# Designing a minibinder against a Tabrizicola histidine phosphotransferase family protein

Target sequence: RFFRVAFGIASGDQRIGKTEVTSILTDMTRGGRLIYAWNSAADLPRREVRLIFLLLQCLETAMAYGGRVQIDRIEPHWKITATAPRLKVDPALWEVLTELHAPAEIGAGQVQFALVPQELQRQGRRLVTEIQETSISLSF

Starting binder, 90 residues: QLSRTEQMVQGIYQIRDNDDLFDVVESVAEELVENGLDGSVDNASDEDLDEILDAAKERDPGIPLKNRKALKAGVKALQSPIVKHKKARQ

The site on this Tabrizicola sp. protein combines aromatic Phe3 and Phe7 with aliphatic Ile9, Val111 and Leu115, a loop running from Ile106 to Gly109, and positively charged Arg4 and Arg122. The binder meets it with helices 1, 2 and 5. All structures and binding effects here are predictions, not experimental findings.

Each variant is built from and compared with the parent, the best design up to that point. Substitutions are always in the binder.

## 1. p.Leu78Glu and p.Ala88Leu

Q: What happens to affinity when p.Leu78Glu and p.Ala88Leu are introduced into helix 5?

A: Predicted affinity falls sharply, and no reliable binding arrangement emerges. The parent's Leu78 rests against target Phe3 and Phe7, while its Ala88 only grazes target Gly31. Burying a charge beside aromatic rings is a plausible cause, though this variant cannot separate the two substitutions.

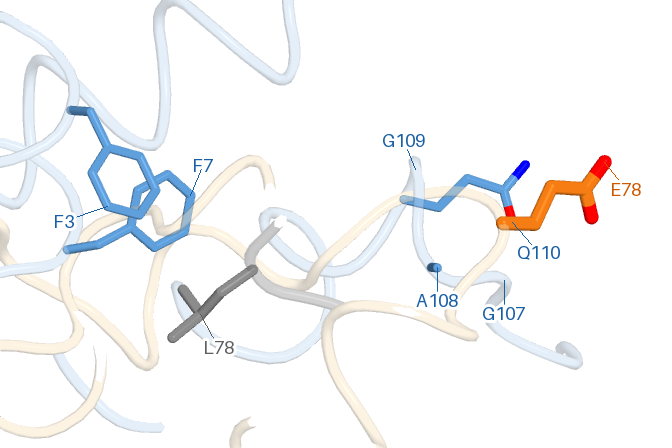
The p.Leu78Glu substitution overlaid on the parent's pose, with the old side chain gray, the new one orange, and target residues including Phe3 and Phe7 blue. Each close-up shows one of several predicted models, with close polar atoms joined by dashes; a bond that most other predictions lack is treated as absent in the text.

## 2. p.Glu26Arg

Q: Would p.Glu26Arg disrupt binding to the target?

A: Yes, modelled binding is severely disrupted. In binder helix 2, Glu26 touches target Phe3 and forms a salt bridge with target Arg4. The variant has no dependable pose, probably because it sets a positive charge against that arginine.

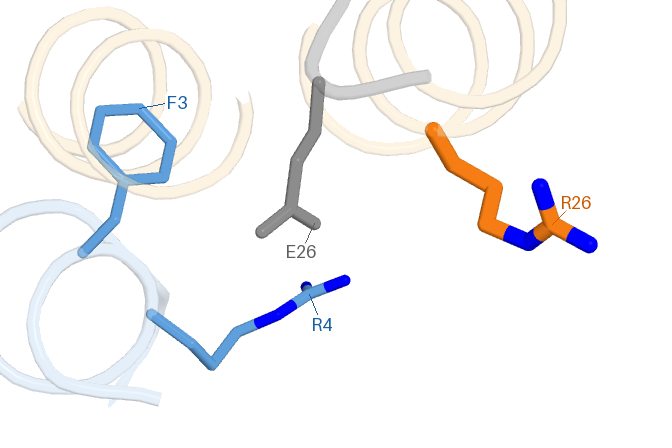
The p.Glu26Arg substitution overlaid on the parent's pose, beside target Phe3 and Arg4.

## 3. p.Val9Ala

Q: Is p.Val9Ala likely to be harmful to binding?

A: Yes, it is predicted to be harmful. Val9 in binder helix 1 nestles against target Leu115 and Gln118. Alanine presumably fills that space too poorly, and the binder's placement becomes uncertain.

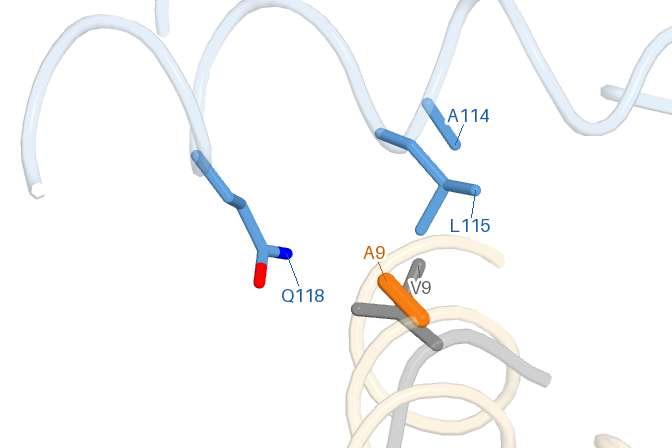
The p.Val9Ala substitution with target Ala114, Leu115 and Gln118.

## 4. p.Arg16Gly

Q: Would p.Arg16Gly be considered an affinity-maturing change?

A: Yes, computed affinity improves greatly, and this variant becomes the parent. Arg16 in binder helix 1 lies against target Phe7, Gly8 and Ile9 and pairs with target Glu119, but sits near the target's like-charged Arg50 and Arg122. Glycine instead makes a backbone-to-backbone hydrogen bond with target Ile9. Removing the side chain probably allows a closer approach and relieves repulsion. Elsewhere, binder His85 gains contact with target Phe3 as binder Leu78 loses it.

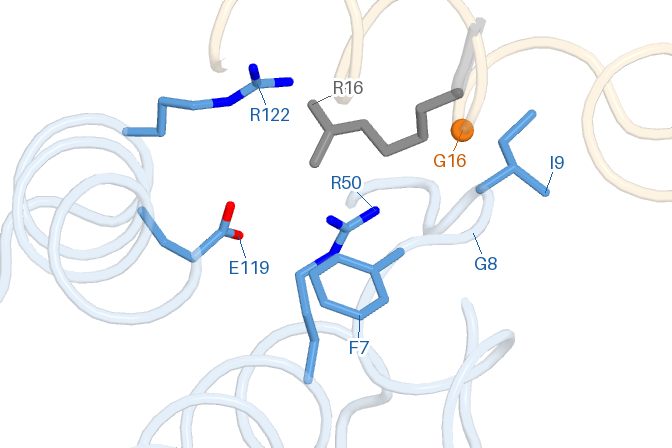
The p.Arg16Gly substitution with target Phe7, Gly8, Ile9, Arg50, Glu119 and Arg122.

## 5. p.Leu78Lys

Q: Would p.Leu78Lys help or hurt the interaction?

A: It is predicted to hurt badly. Binder Leu78 still contacts target Phe7, and lysine leaves no convincing complex. Variants of either charge fare poorly here, suggesting that the position needs a hydrophobic side chain.

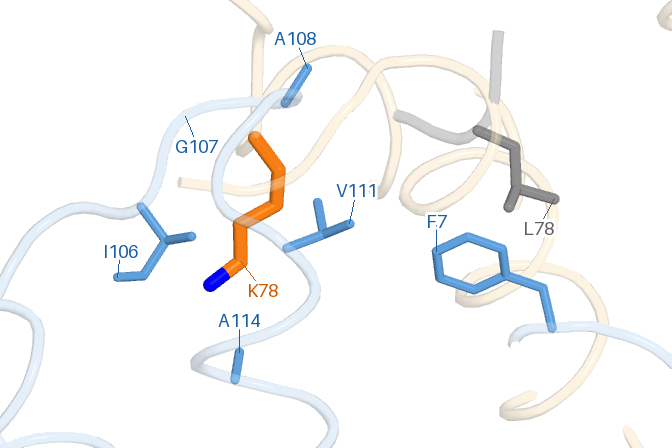
The p.Leu78Lys substitution overlaid on the parent's pose, near target Phe7, Ala108 and Val111.

## 6. p.Thr5Val

Q: Quick sanity check on p.Thr5Val: gain, loss, or wash?

A: A large predicted loss. Thr5 in binder helix 1 leans on target Ile106, whereas the variant cannot be placed reliably. Valine swaps a hydroxyl for a methyl at similar size, so the hydroxyl may matter, but the contacts do not show why.

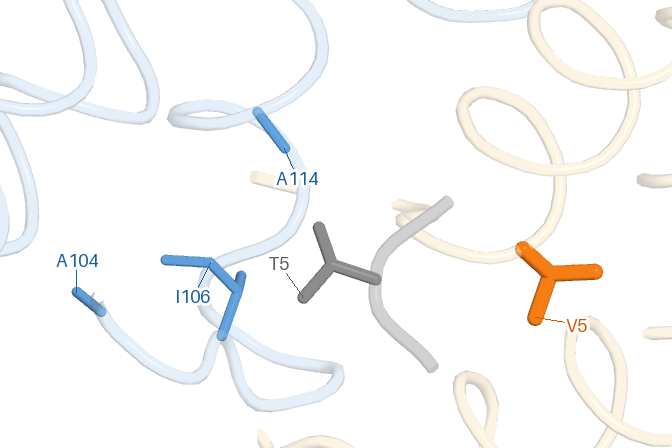
The p.Thr5Val substitution overlaid on the parent's pose, near target Ala104, Ile106 and Ala114.

## 7. p.Pro81Val

Q: What happens to affinity when p.Pro81Val enters helix 5?

A: Predicted affinity rises, making this the new parent. Proline only brushes target Phe3 and Ala108, while valine settles against target Phe7 and Gly109. Better hydrophobic filling and a restored backbone amide hydrogen may both contribute. Binder Met8 also reaches target Gly107 and Ala108, and binder Ser80 hydrogen-bonds to the target's Gly109 backbone. The gain comes despite binder Glu26 losing its salt bridge to target Arg4.

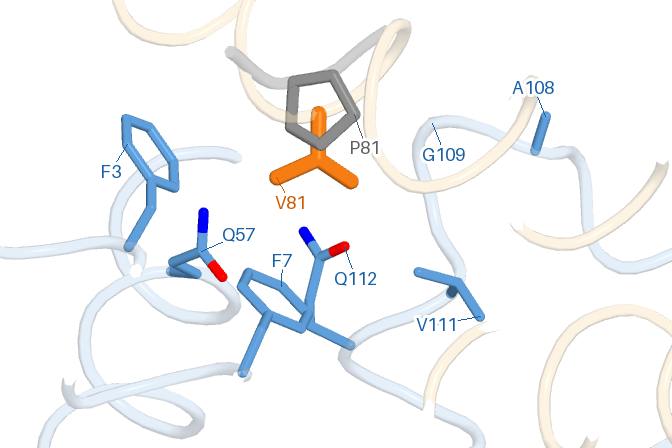
The p.Pro81Val substitution with target Phe3, Phe7, Ala108 and Gly109.

## 8. p.Ser3Asn

Q: Would p.Ser3Asn disrupt binding?

A: No, modelled binding looks undisturbed, and the parent stays. Ser3, in the binder's opening loop, has no persistent target contact. Asparagine skims target Ala104, and binder Thr5 gains a hydrogen bond to that residue's backbone, but these peripheral additions apparently count for little.

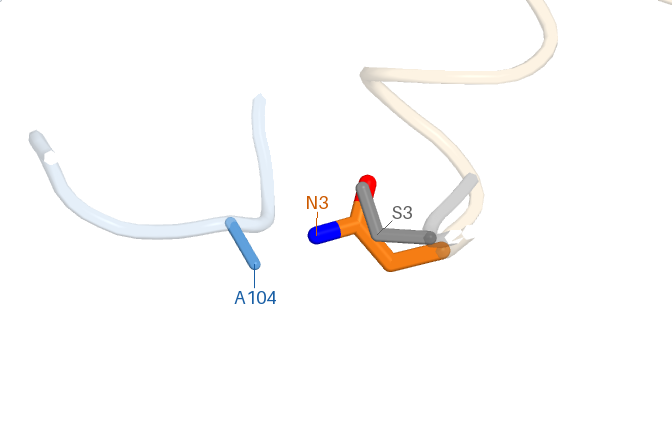
The p.Ser3Asn substitution with target Ala104.

## 9. p.Tyr13Glu and p.Lys76Ile

Q: Are p.Tyr13Glu and p.Lys76Ile together likely to harm binding?

A: No, the pair is predicted to be beneficial, and both carry forward. In binder helix 1, Tyr13 lies against target Leu115, Gln118 and Arg122; glutamate trades that packing for a salt bridge with the arginine. In binder helix 5, position 76 only grazes target Ala108 with either side chain. Binder Ser80 loses its hydrogen bond to target Gly109. The charge pairing looks suitable, but neither substitution can be credited from this variant alone.

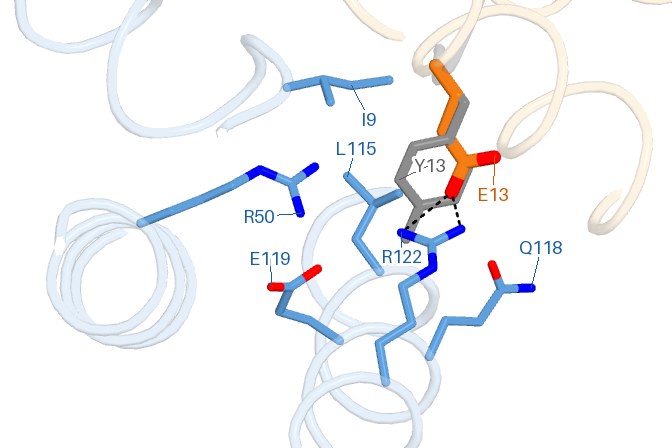
The p.Tyr13Glu substitution with target Leu115, Gln118 and Arg122.

## 10. p.Ser3Asn

Q: Would p.Ser3Asn mature affinity in this newer parent?

A: No, computed affinity stays flat, so serine remains. Neither side chain holds a lasting target contact, consistent with a position outside the working interface.

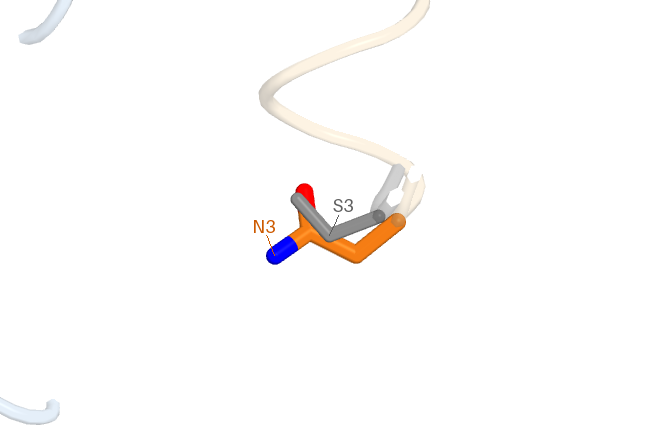
The p.Ser3Asn substitution, with no target residue near enough to draw.

## 11. p.Asp17Thr

Q: Would p.Asp17Thr help or hurt the interaction?

A: Neither, really, by prediction, and it is not kept. Both aspartate and threonine at this helix 1 position touch target Ile9, a contact that seems not to require a charge.

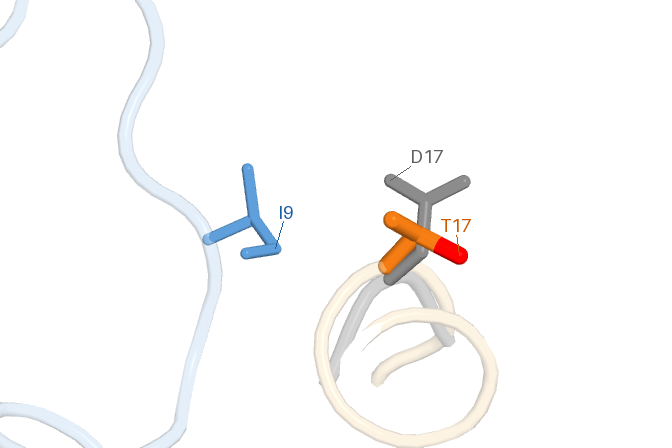
The p.Asp17Thr substitution with target Ile9.

## 12. p.Ile82Thr

Q: Quick check on p.Ile82Thr: gain, loss, or wash?

A: A heavy computed loss. Ile82 in binder helix 5 presses against target Phe3, and with threonine no trustworthy pose is found. A smaller, more polar side chain probably covers the aromatic ring poorly.

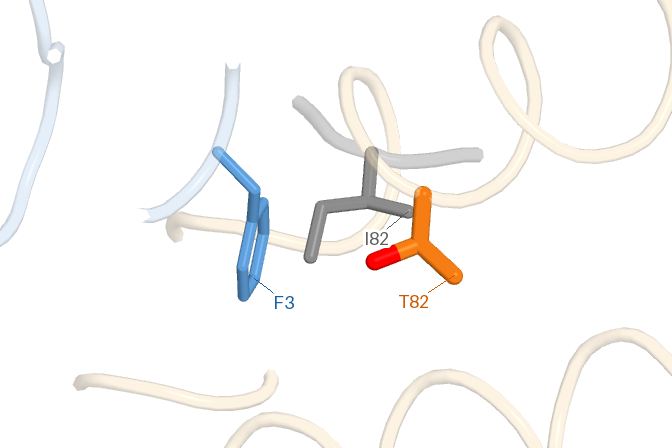
The p.Ile82Thr substitution with target Phe3.

## 13. p.Phe22Leu

Q: What happens to affinity with p.Phe22Leu in helix 2?

A: Predicted affinity holds steady, and the parent is unchanged. Phenylalanine contacts target Phe3, Arg4 and Phe7; leucine gives up Phe3. New contacts may compensate, as binder Glu26, His85 and Arg89 meet target Phe3, Phe2 and Met28, respectively.

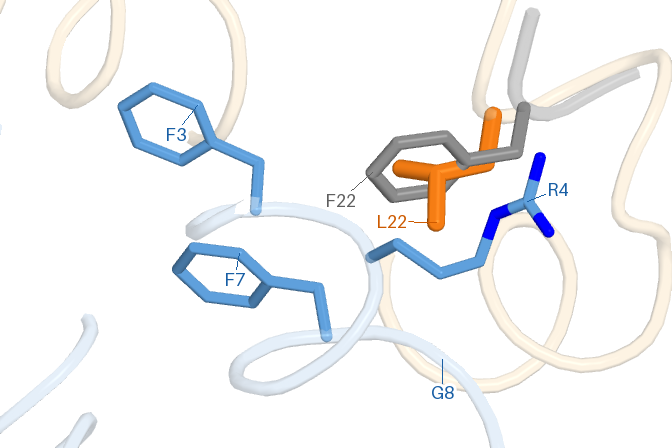
The p.Phe22Leu substitution with target Phe3, Arg4, Phe7 and Gly8.

## 14. p.Ala77Phe and p.Arg89Glu

Q: Would p.Ala77Phe with p.Arg89Glu disrupt binding?

A: Yes, predicted binding suffers greatly. At position 77 in binder helix 5, phenylalanine keeps alanine's contacts with target Ala108 and Val111 and adds target Phe7. In the binder's final loop, Arg89 contacts target Gly31 and forms a salt bridge with target Glu60, whereas glutamate merely brushes target Asp27 and Arg30. Binder Met8 and Ser80 also lose contact with target Gly107 and Ala108, respectively. Added bulk, charge reversal or both could be responsible.

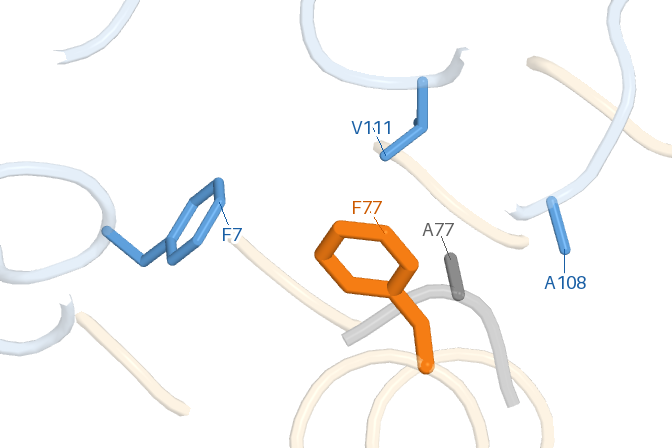
The p.Ala77Phe substitution with target Phe7, Ala108 and Val111.

## 15. p.Asp23Thr

Q: Is p.Asp23Thr likely to be harmful to binding?

A: No, it is expected to be neutral, and aspartate stays. The salt bridge from this helix 2 position to target Arg4 becomes a hydrogen bond, which appears to be an adequate replacement.

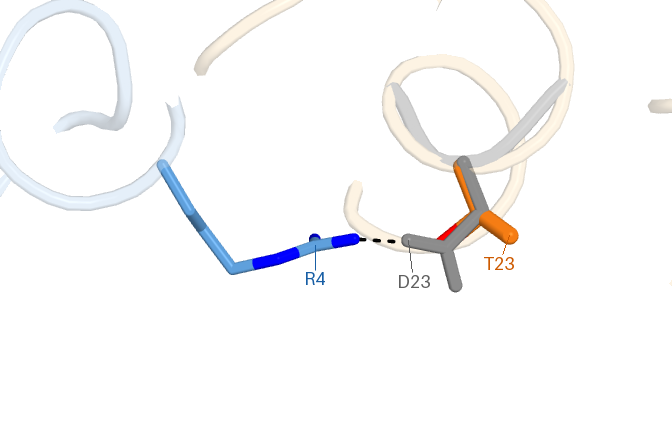
The p.Asp23Thr substitution with target Arg4.

## 16. p.Glu13Tyr

Q: Would the reversion p.Glu13Tyr count as affinity-maturing?

A: No, modelled affinity stays flat, and the parent keeps Glu13. Tyrosine exchanges the salt bridge with target Arg122 for packing against target Leu115, Gln118 and Arg122, seemingly an even trade. This hints that binder Ile76 contributes to the gain in variant 9, although its faint target contact does not explain how.

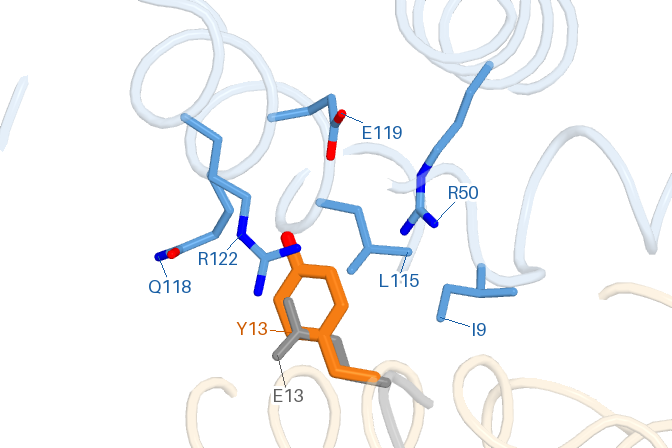
The p.Glu13Tyr substitution with target Leu115, Gln118 and Arg122.

## 17. p.Gly16Val

Q: Would p.Gly16Val help or hurt the interaction?

A: It is predicted to hurt. Valine touches target Phe7, Gly8 and Ile9 but forfeits glycine's backbone hydrogen bond to that isoleucine, and binder Ile12 loses contact with target Leu115. Since valine is uncharged, bulk itself seems unwelcome here, probably because it holds the backbones apart.

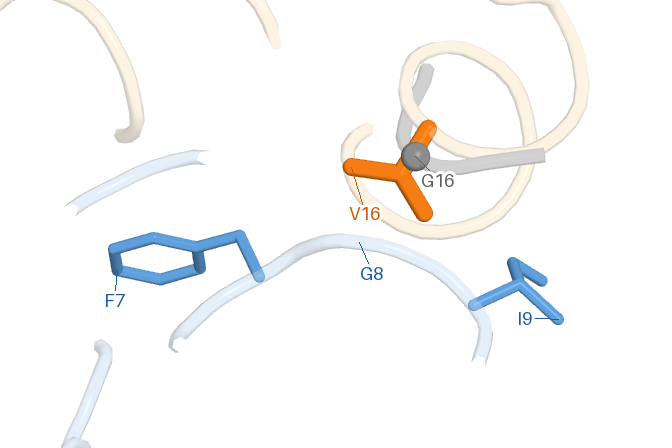
The p.Gly16Val substitution with target Phe7, Gly8 and Ile9.

## 18. p.Asp19Asn

Q: Quick check on p.Asp19Asn: gain, loss, or wash?

A: A predicted wash, so it is not adopted. This helix 2 position stays against target Arg4, with a hydrogen bond replacing the salt bridge. As at binder position 23, a neutral polar partner seems sufficient.

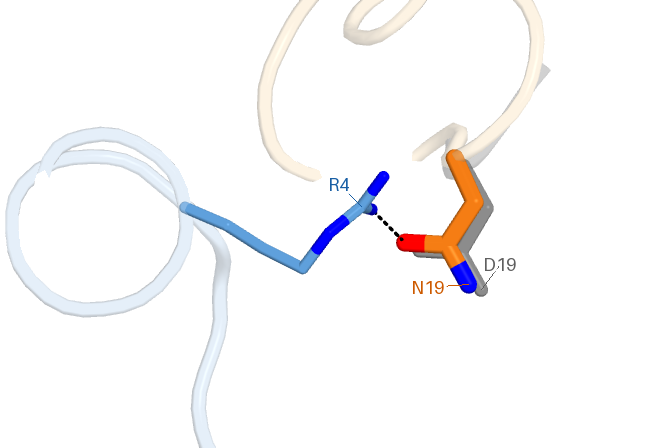
The p.Asp19Asn substitution with target Arg4.

## 19. p.Met8Arg

Q: What happens to affinity when p.Met8Arg is introduced into helix 1?

A: Computed affinity holds steady, and methionine remains. Methionine lies along target Ile106, Gly107 and Ala108. Arginine keeps the contact with target Ala108 and hydrogen-bonds to the target's Ile106 backbone, which may offset the lost packing.

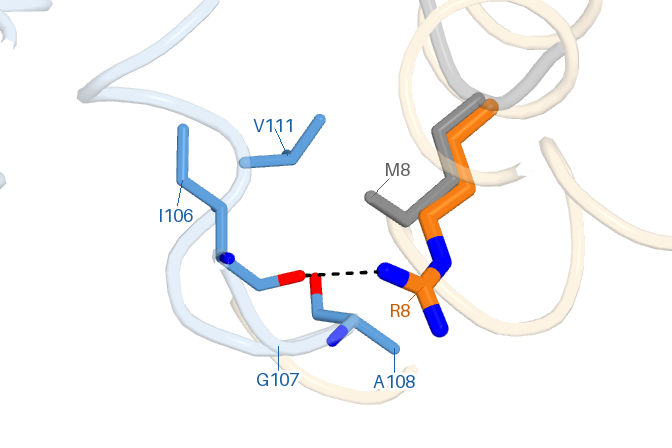
The p.Met8Arg substitution with target Ile106, Gly107, Ala108 and Val111.

## The final design and what the target wants

The best design is variant 9, carrying p.Tyr13Glu, p.Arg16Gly, p.Lys76Ile and p.Pro81Val. It is predicted to bind far better than the starting binder, through a confidently modelled interface.

Final sequence: QLSRTEQMVQGIEQIGDNDDLFDVVESVAEELVENGLDGSVDNASDEDLDEILDAAKERDPGIPLKNRKALKAGVIALQSVIVKHKKARQ

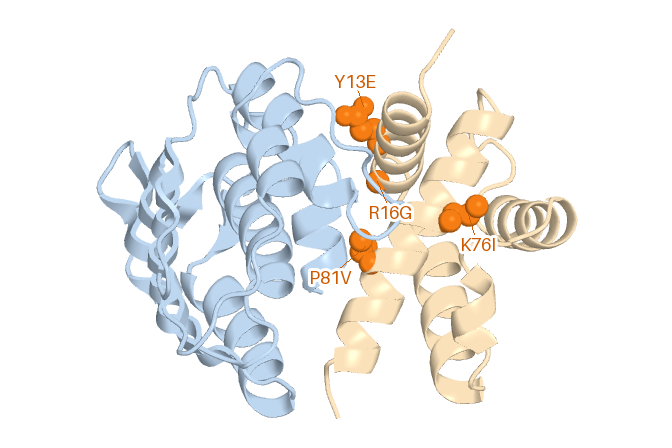
The whole final complex, with the target pale blue, the binder pale orange, and side chains that differ from the start as orange spheres.

The predictions favor hydrophobic cover for target Phe3 and Phe7, supplied by binder Leu78, Val81, Ile82 and either phenylalanine or leucine at position 22. Binder Val9 and Ile12 extend that cover to target Leu115. Glycine is preferred at binder position 16, where the backbone can hydrogen-bond to target Ile9.

Other positions are more forgiving. Binder positions 19 and 23 offer polar partners to target Arg4, and each tolerates a neutral one when changed alone. Binder position 13 accepts glutamate or tyrosine beside target Arg122, and position 8 accepts methionine or arginine.

In the binder, the predictions argue against charge at 78, arginine at 26, bulk at 16, alanine at 9, threonine at 82 and valine in place of Thr5. They also disfavor combining phenylalanine at 77 with glutamate at 89, where arginine otherwise pairs with target Glu60.